# Mutating a minibinder against an avian superoxide dismutase

Target, a bird (Neognathae) protein annotated as superoxide dismutase: MEKVQGEMEIERWERSEEISEAEKKVIQETWSRVYANCEDVGVSILIRLFVNFPSAKQYFSQFKHMEDPLEMERSLQLRKHAQRVMGAINSVVENLDDPEKVSSVLALVGKAHALKHKVEPIYFKKLTGVMLEVIAEAYGNDFTPEAHGAWTKMRTLIYTHVTAAYKEAGWVSYPSATL

Starting minibinder, 72 residues: QEFITSAVRIMRLFRELDAAAGSGGDSDVNEALLDELARLIEREKLYSPKLYRIKRRRLRELRRRIAAAAAQ

The two are predicted to dock like this:
């Protein structure tokens, strides 16, 4: 049976970017405390995303024209999106020991964004980058190099699965630059 | 006791101090909360300098409002 392109990319990732059992534990432990306040944490992540990358707002009709980050904080659309983002990440974290479940969750998220919302996939990379910053800030000196490395692999896992789902959904993917 | 990210604590402190600026409150408590807010905002300088500058501007205005309310 011939494997689809997205499945081949996931298999390559698994061989080169495997998250160890110790790394999974660190992700789960650092995430569980953050998730306890998931709506407010999600809101803070999105506000930073939109301040740092204003073009990310283009997909949100209710607040894309808002200039004040504190005003955006009160938006119901932003708060609902924050809940969905945090919930999706939580589903991945809870299922790190089940690669098929992780793939299924991220495929659903990726296909919805590719087909329904038409969101450029780079914004998943930007979002998880901001998330890592917020988590690192929250833990301060307790955020070890090992935790940073583990979360960096988590970001790669998410982005790889999302881009595979985009490709499977018919989104035109860019090949790696050869230059 | 409860783990709260610095980003969430910043959000909550702004809300609490905004309310105190409108209705007054304990001056020593308000100053302690303003100092905590200042320390937390400094932690964001490295990763988000634009958001940091926005929050710093708002903190300066909030200090003025709290001081004006206490002078009543």
């Amino acid at each position: 049976m011939e494997k689809v392109q997205g499945e081949m990319e996931i298999e390559r990732w698994e061989r080169s970017e495997e998250i160890s059992e110790a790394e999974k534990k660190v992700i789960q432990e650092t995430w569980s405390r953050v998730y306890a306040n998931c709506e407010d944490v999600g809101v803070s992540i999105l506000i930073r995303l939109f301040v740092n990358f204003p073009s990310a707002k283009q997909y949100f009709s209710q607040f894309k024209h808002m200039e004040d980050p504190l005003e955006m904080e009160r938006s119901l659309q932003l708060r609902k999106h924050a809940q969905r983002v945090m919930g999706a990440i939580n589903s991945v974290v809870e299922n790190l020991d089940d690669p098929e479940k992780v793939s299924s969750v991220l495929a659903l998220v990726g296909k919805a964004h590719a087909l329904k919302h038409k969101v450029e996939p780079i914004y998943f990379k930007k979002l998880t980058g901001v998330m890592l910053e917020v988590i690192a800030e929250a833990y301060g000196n307790d955020f070890t190099p090992e935790a940073h490395g583990a979360w960096t692999k988590m970001r790669t896992l998410i982005y790889t699965h999302v881009t595979a789902a985009y490709k499977e959904a018919g989104w035109v993917s860019y090949p790696s630059a050869t230059l | 006791q409860e783990f709260i990210t610095s980003a969430v604590r910043i959000m909550r402190l702004f809300r609490e101090l905004d309310a105190a600026a409108g209705s007054g409150g304990d001056s020593d408590v308000n100053e302690a909360l303003l100092d905590e807010l200042a320390r937390l905002i400094e932690r964001e300088k490295l990763y988000s300098p634009k958001l940091y500058r926005i929050k710093r501007r708002r903190l300066r205005e909030l200090r003025r409002r709290i001081a004006a309310a206490a002078a009543q």

The target site is mostly helical. Its nonpolar residues include Val41, Ile47, Val51, Pro69, Leu70, Val134 and Ala138, interspersed with acids (Asp40, Asp68, Glu73, Glu137) and bases (Arg33, Arg48).

All structures and binding changes here are computed predictions, not measurements. Each candidate is compared with the parent sequence, meaning the best design so far. Residues below are the binder's unless marked as the target's.

## R12E + R15K + R58E

Arg12, Arg15 and Arg58 form salt bridges with target Asp40, Glu73 and Asp68, respectively. The predicted loss is large, and no reliable bound structure emerges. Placing glutamates opposite two target acids probably turns attraction into repulsion.

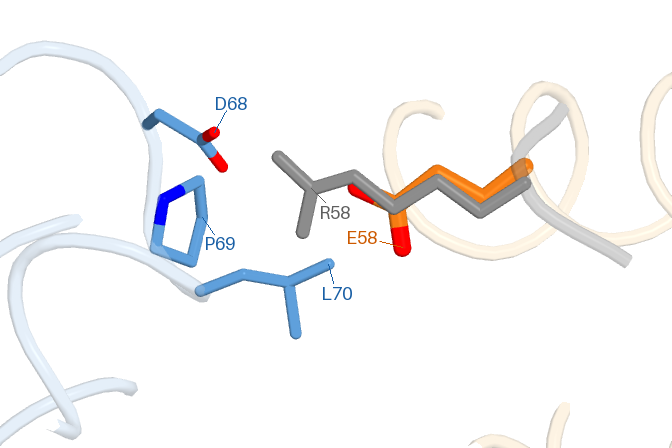
R58E near target Asp68, Pro69 and Leu70, with the old side chain gray, the new one orange and target residues blue. Only one of the repeated predictions is pictured each time, with dashes for its possible hydrogen bonds; the text goes by what most predictions agree on, which may be fewer bonds.

## F3P + I4V + K55F

Phe3 lies against target Arg33, Val34, Ala138 and Tyr139, Ile4 grazes target Asn37, and Lys55 has no steady partner. The modelled interaction gets stronger, making this the parent sequence.

Pro3 keeps only target Arg33, Val4 meets target Asn37, and Phe55 brushes target Pro69 and Leu70. Elsewhere, Phe14 reaches target Leu70 and Ser6 gains a backbone hydrogen bond to target Glu137, so the benefit may come from a shift in seating.

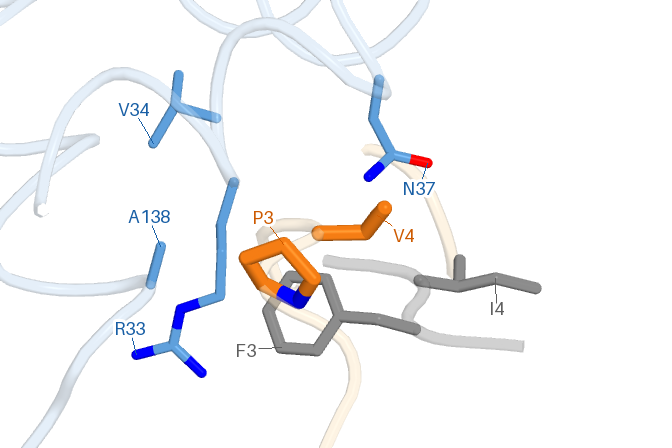
F3P + I4V by target Arg33, Val34, Asn37 and Ala138, with the old binder overlaid on the new pose.

## R15K + I54T

Arg15 pairs with target Glu73, while Ile54 rests on target Pro69. The predicted effect is negative. Thr54 keeps its contact but Lys15 finds no stable partner, suggesting that charge alone cannot replace arginine's reach and geometry.

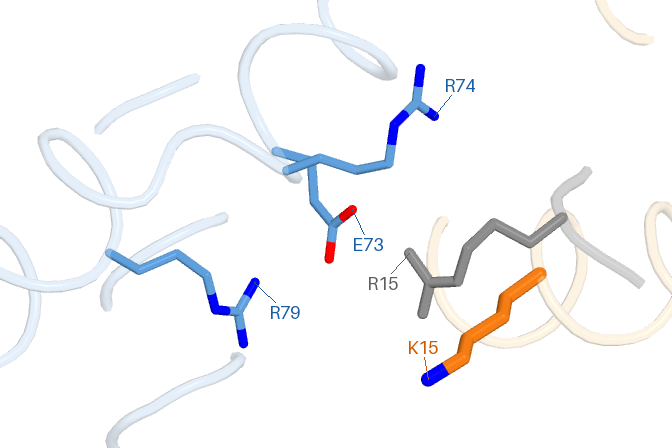
R15K beside target Glu73, Arg74 and Arg79.

## R15Q + I54L

The same two residues, facing target Glu73 and Pro69, change again, and the result is a predicted loss. Leu54 adds target Val51, while Gln15 hydrogen-bonds to target Glu73. That neutral bond may be a poor substitute for the salt bridge.

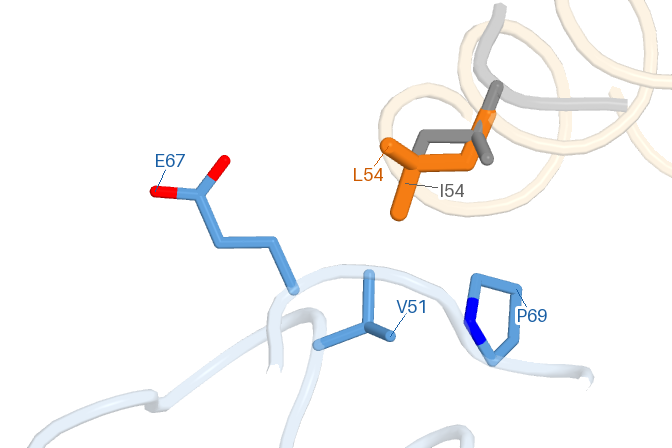
I54L near target Val51, Glu67 and Pro69.

## R12L + F14E

Arg12 bridges to target Asp40, and Phe14 covers target Leu70. The modelled interaction gets much weaker, with no dependable pose. Plausibly, removing a charge pair compounds the cost of putting an acid against leucine.

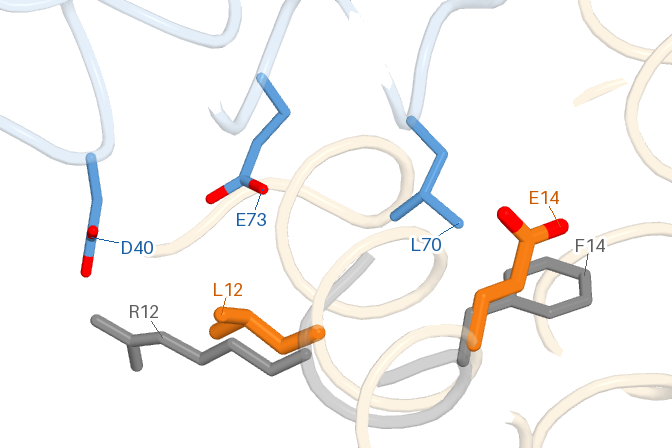
R12L + F14E with target Asp40, Leu70 and Glu73.

## F14I + F55I

Phe14 sits on target Leu70, and Phe55 skims target Pro69 and Leu70. This candidate gives a predicted loss. Ile14 retains its contact, but Ile55 falls out of steady reach. The larger rings may cover this patch better.

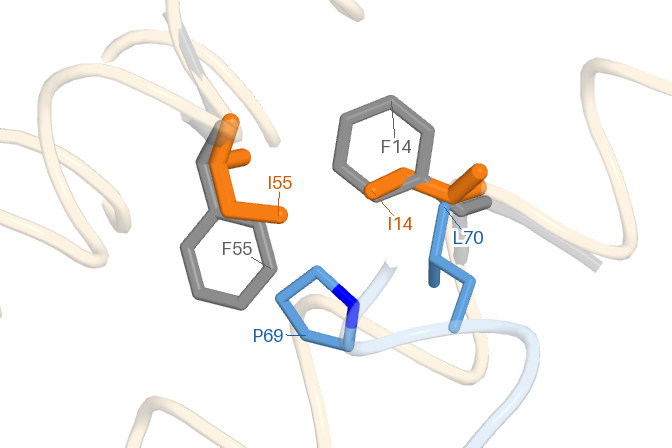
F14I + F55I beside target Pro69 and Leu70.

## R12I + F14W

In the parent sequence, Arg12 and Phe14 engage target Asp40 and Leu70. The modelled interaction weakens. Trp14 still touches the leucine, whereas Ile12 has no lasting contact, making the missing salt bridge the likelier cause.

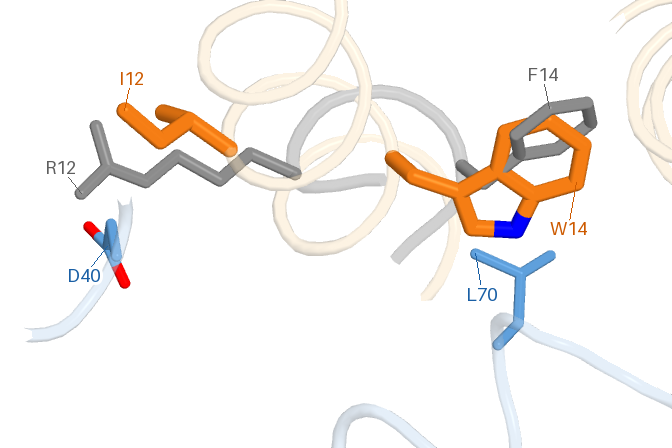
R12I + F14W near target Asp40 and Leu70.

## E44I + L51F

Glu44 pairs with target Arg48, and Leu51 nestles among target Ile47, Arg48, Val51 and Pro69. The predicted effect is strongly negative, and the binder cannot be placed confidently. Crowding by phenylalanine, loss of the charge pair, or both could be responsible.

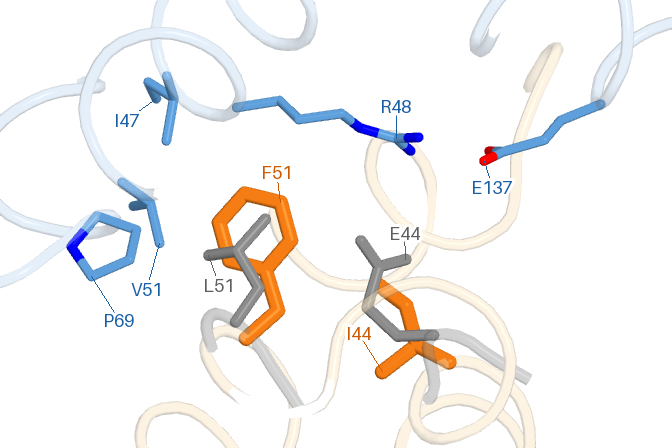
E44I + L51F among target Ile47, Arg48, Val51, Pro69 and Glu137.

## R12N + I54N + R58Q

Arg12 and Arg58 bridge to target Asp40 and Asp68, and Ile54 contacts target Pro69. A large predicted loss follows, without a trustworthy pose. The amides probably sacrifice charge pairing and nonpolar contact together.

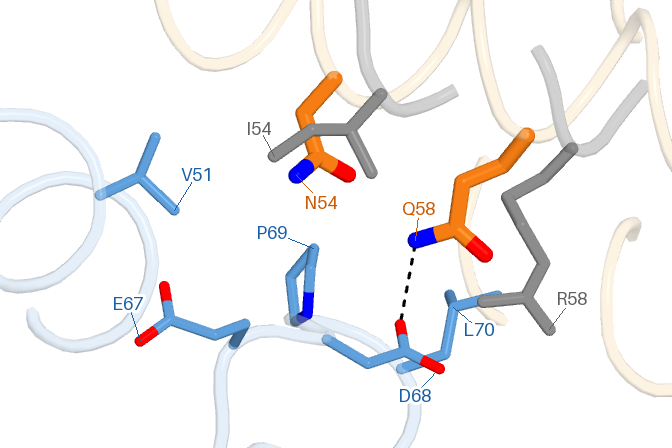
I54N + R58Q near target Val51, Asp68, Pro69 and Leu70.

## R12V + R43L + R58E

Arg43 only grazes target Glu137, while Arg12 and Arg58 hold target Asp40 and Asp68. The predicted effect is negative, and the bound arrangement is uncertain. Removing three arginines and adding an acid likely suits this acidic surface poorly.

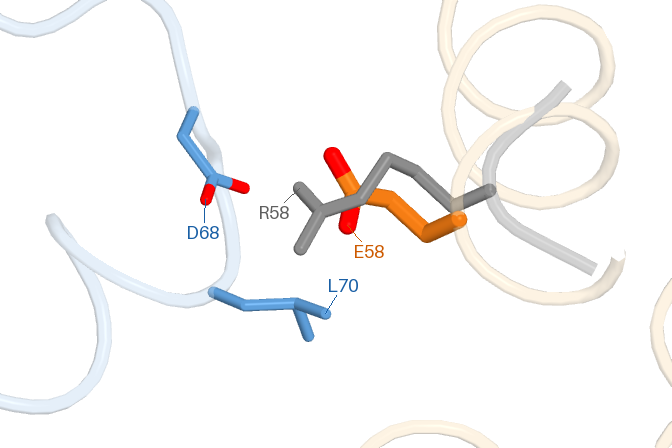
R58E beside target Asp68 and Leu70.

## F14H + I54V + R58N

Phe14 and Ile54 touch target Leu70 and Pro69, and Arg58 spans target Asp68 and Leu70. The modelled interaction gets weaker. His14 and Val54 keep their partners, and Asn58 hydrogen-bonds to target Asp68. Thinner hydrophobic coverage is a possible explanation.

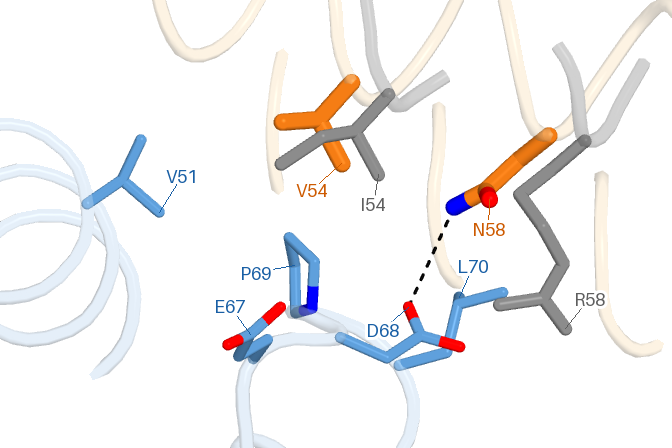
I54V + R58N with target Val51, Asp68, Pro69 and Leu70.

## M11R + Y47Q + L51M

Met11 contacts target Leu70 and Glu73, Tyr47 lies on target Glu137, and Leu51 fills the patch around target Ile47. Together the mutations bring a predicted loss.

Arg11 gains a salt bridge to target Glu73 and hydrogen bonds to target Ser44 and the Asp40 backbone. Gln47 keeps its contact, while Met51 loses target Arg48. The new polar bonds may not repay the cost of stripping water from arginine.

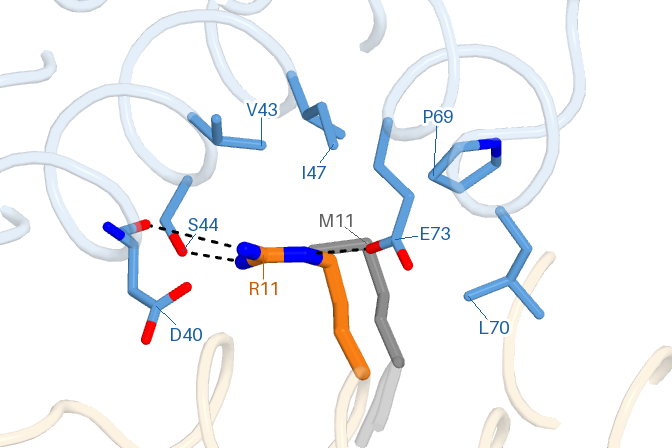
M11R among target Asp40, Val43, Ser44, Leu70 and Glu73.

## P3Q + A7H + E44Y

Pro3 leans on target Arg33, Ala7 grazes target Ser44, and Glu44 pairs with target Arg48. The predicted effect is negative. His7 reaches target Ser44 and Ile47, but Gln3 disengages and Tyr44 trades the salt bridge for a hydrogen bond. Those losses probably outweigh the added packing.

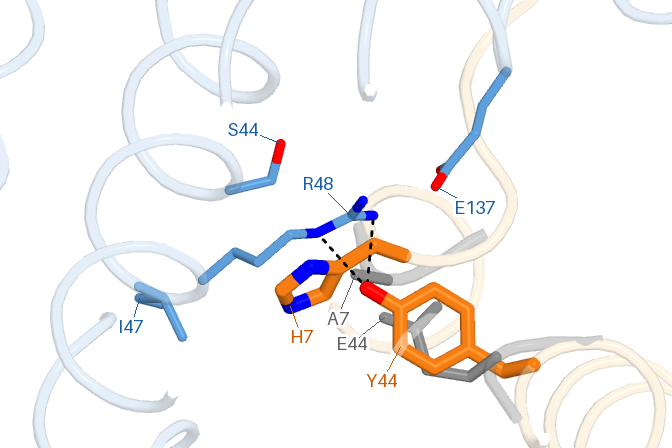
A7H + E44Y near target Ser44, Ile47, Arg48 and Glu137.

## P3F + R58N

Pro3 touches target Arg33, while Arg58 engages target Asp68 and Leu70. This candidate yields a predicted gain and becomes the parent sequence.

Phe3 spreads over target Arg33, Val34, Val41, Ala138 and Tyr139, with a backbone hydrogen bond to target Asn37. Asn58 hydrogen-bonds to target Asp68 and still touches the leucine. The ring's broader packing plausibly helps, though neither mutation is tested alone.

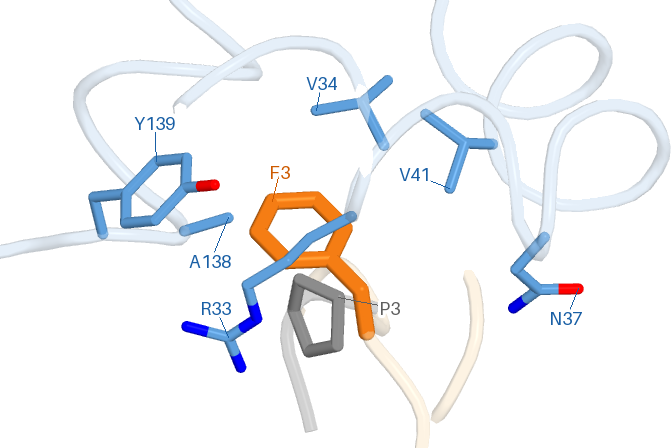
P3F among target Arg33, Val34, Asn37, Val41, Ala138 and Tyr139.

## V8S + Y47H + I54L + N58H

Val8 contacts target Asp40, Tyr47 target Glu137, Ile54 target Val51 and Pro69, and Asn58 target Asp68 and Leu70. The modelled interaction is essentially unchanged. Leu54 and His58 preserve their contacts, Ser8 loosens, and His47 adds a hydrogen bond to target Glu137, so small effects may cancel. The parent sequence stays.

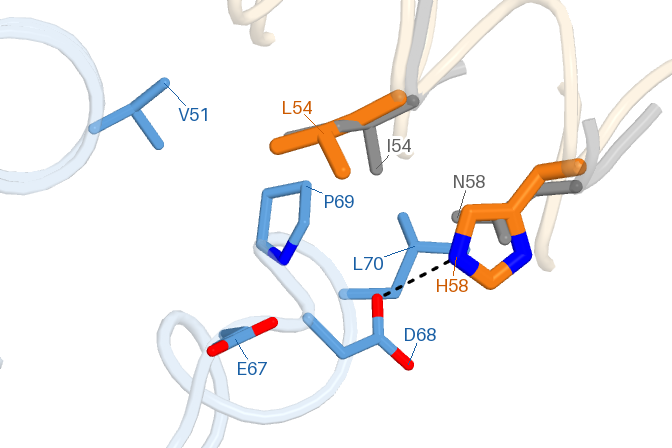
I54L + N58H beside target Val51, Asp68, Pro69 and Leu70.

## E2Q + V8L + S48E

Glu2 hydrogen-bonds to target Asn37, Val8 meets target Asp40, and Ser48 skims target Arg48 and Asn52. The outcome is a predicted loss.

Gln2 loses the hydrogen bond, and Leu8 adds target Ser44. Glu48 bonds to target Asn52 and Arg48, but Glu44 loses its own salt bridge. The new acid also sits near target Glu133 and Glu137, so it may merely swap bridges while adding repulsion.

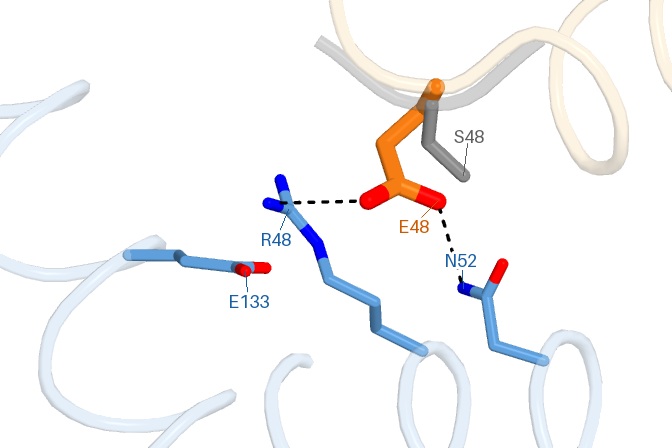
S48E near target Arg48, Asn52 and Glu133.

## S6D + V8A + N58L

Ser6 has no steady partner, Val8 touches target Asp40, and Asn58 bonds to target Asp68. The predicted effect is about neutral, so the parent sequence stays. Asp6 remains unengaged, Ala8 makes only glancing contact, and Leu58 lies against target Asp68 and Leu70. Packing there may substitute for the hydrogen bond.

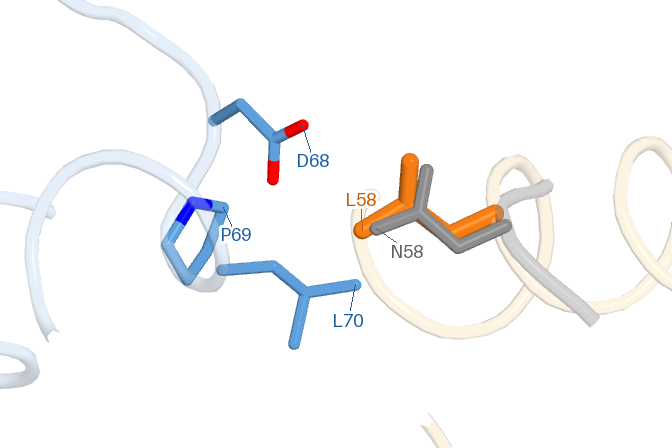
N58L with target Asp68, Pro69 and Leu70.

## F3P + T5S + A7L + M11L

Phe3 covers the patch around target Ala138, and Thr5 contacts target Val41, Ser44 and Val134. Ala7 grazes target Ser44, while Met11 touches target Ser44, Ile47, Leu70 and Glu73. The modelled interaction strengthens, and all four mutations are kept.

Pro3 now meets target Arg33, Ala138 and Tyr139, and Ser5 target Val134, Glu137 and Ala138. Leu7 reaches target Ser44 and Arg48, Leu11 retains target Ser44 and Glu73, and Arg15 adds a salt bridge to target Asp40. The first helix may sit better, but no single mutation can take the credit.

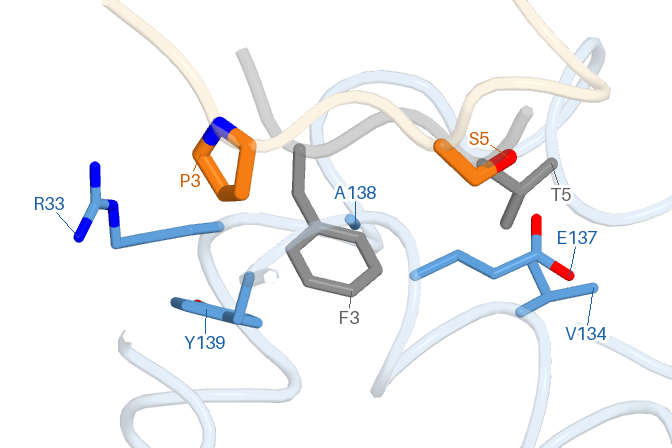
F3P + T5S by target Arg33, Val134, Glu137, Ala138 and Tyr139, with the old binder overlaid on the new pose.

## The final design: F3P + I4V + T5S + A7L + M11L + K55F + R58N

The best design overall: QEPVSSLVRILRLFRELDAAAGSGGDSDVNEALLDELARLIEREKLYSPKLYRIFRRNLRELRRRIAAAAAQ

It shows a large predicted gain over the start, with a confidently modelled interface.

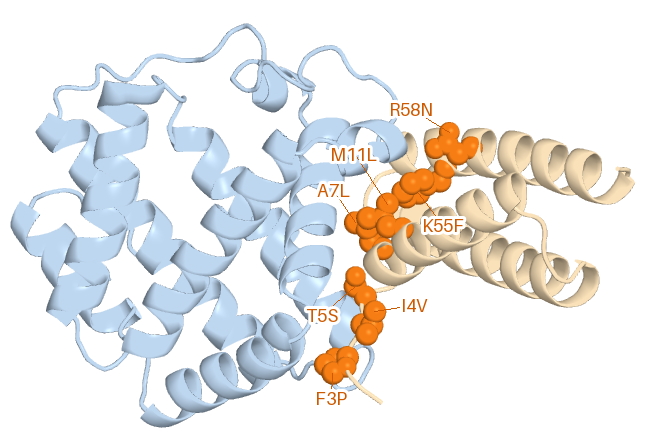
The final complex, with the target pale blue, the binder pale orange and side chains that differ from the start as orange spheres.

## What this target wants

The predictions favor arginines at binder positions 12 and 15, facing target Asp40 and Glu73, and glutamate at 44, facing target Arg48. They also favor nonpolar cover: Phe14 on target Leu70, Leu51 among target Ile47, Val51 and Pro69, and isoleucine or leucine at 54. Because mutations always come in groups, these preferences are inferences.

Near the binder's N-terminus, proline or phenylalanine at 3 can serve, with the best prediction combining Pro3, Ser5, Leu7 and Leu11. Position 58 appears tolerant, accepting asparagine, histidine or leucine against target Asp68 and Leu70.

The predictions argue against replacing Arg12 or Arg15, placing acids at binder positions 12, 14, 48 or 58, and enlarging Leu51 while removing Glu44.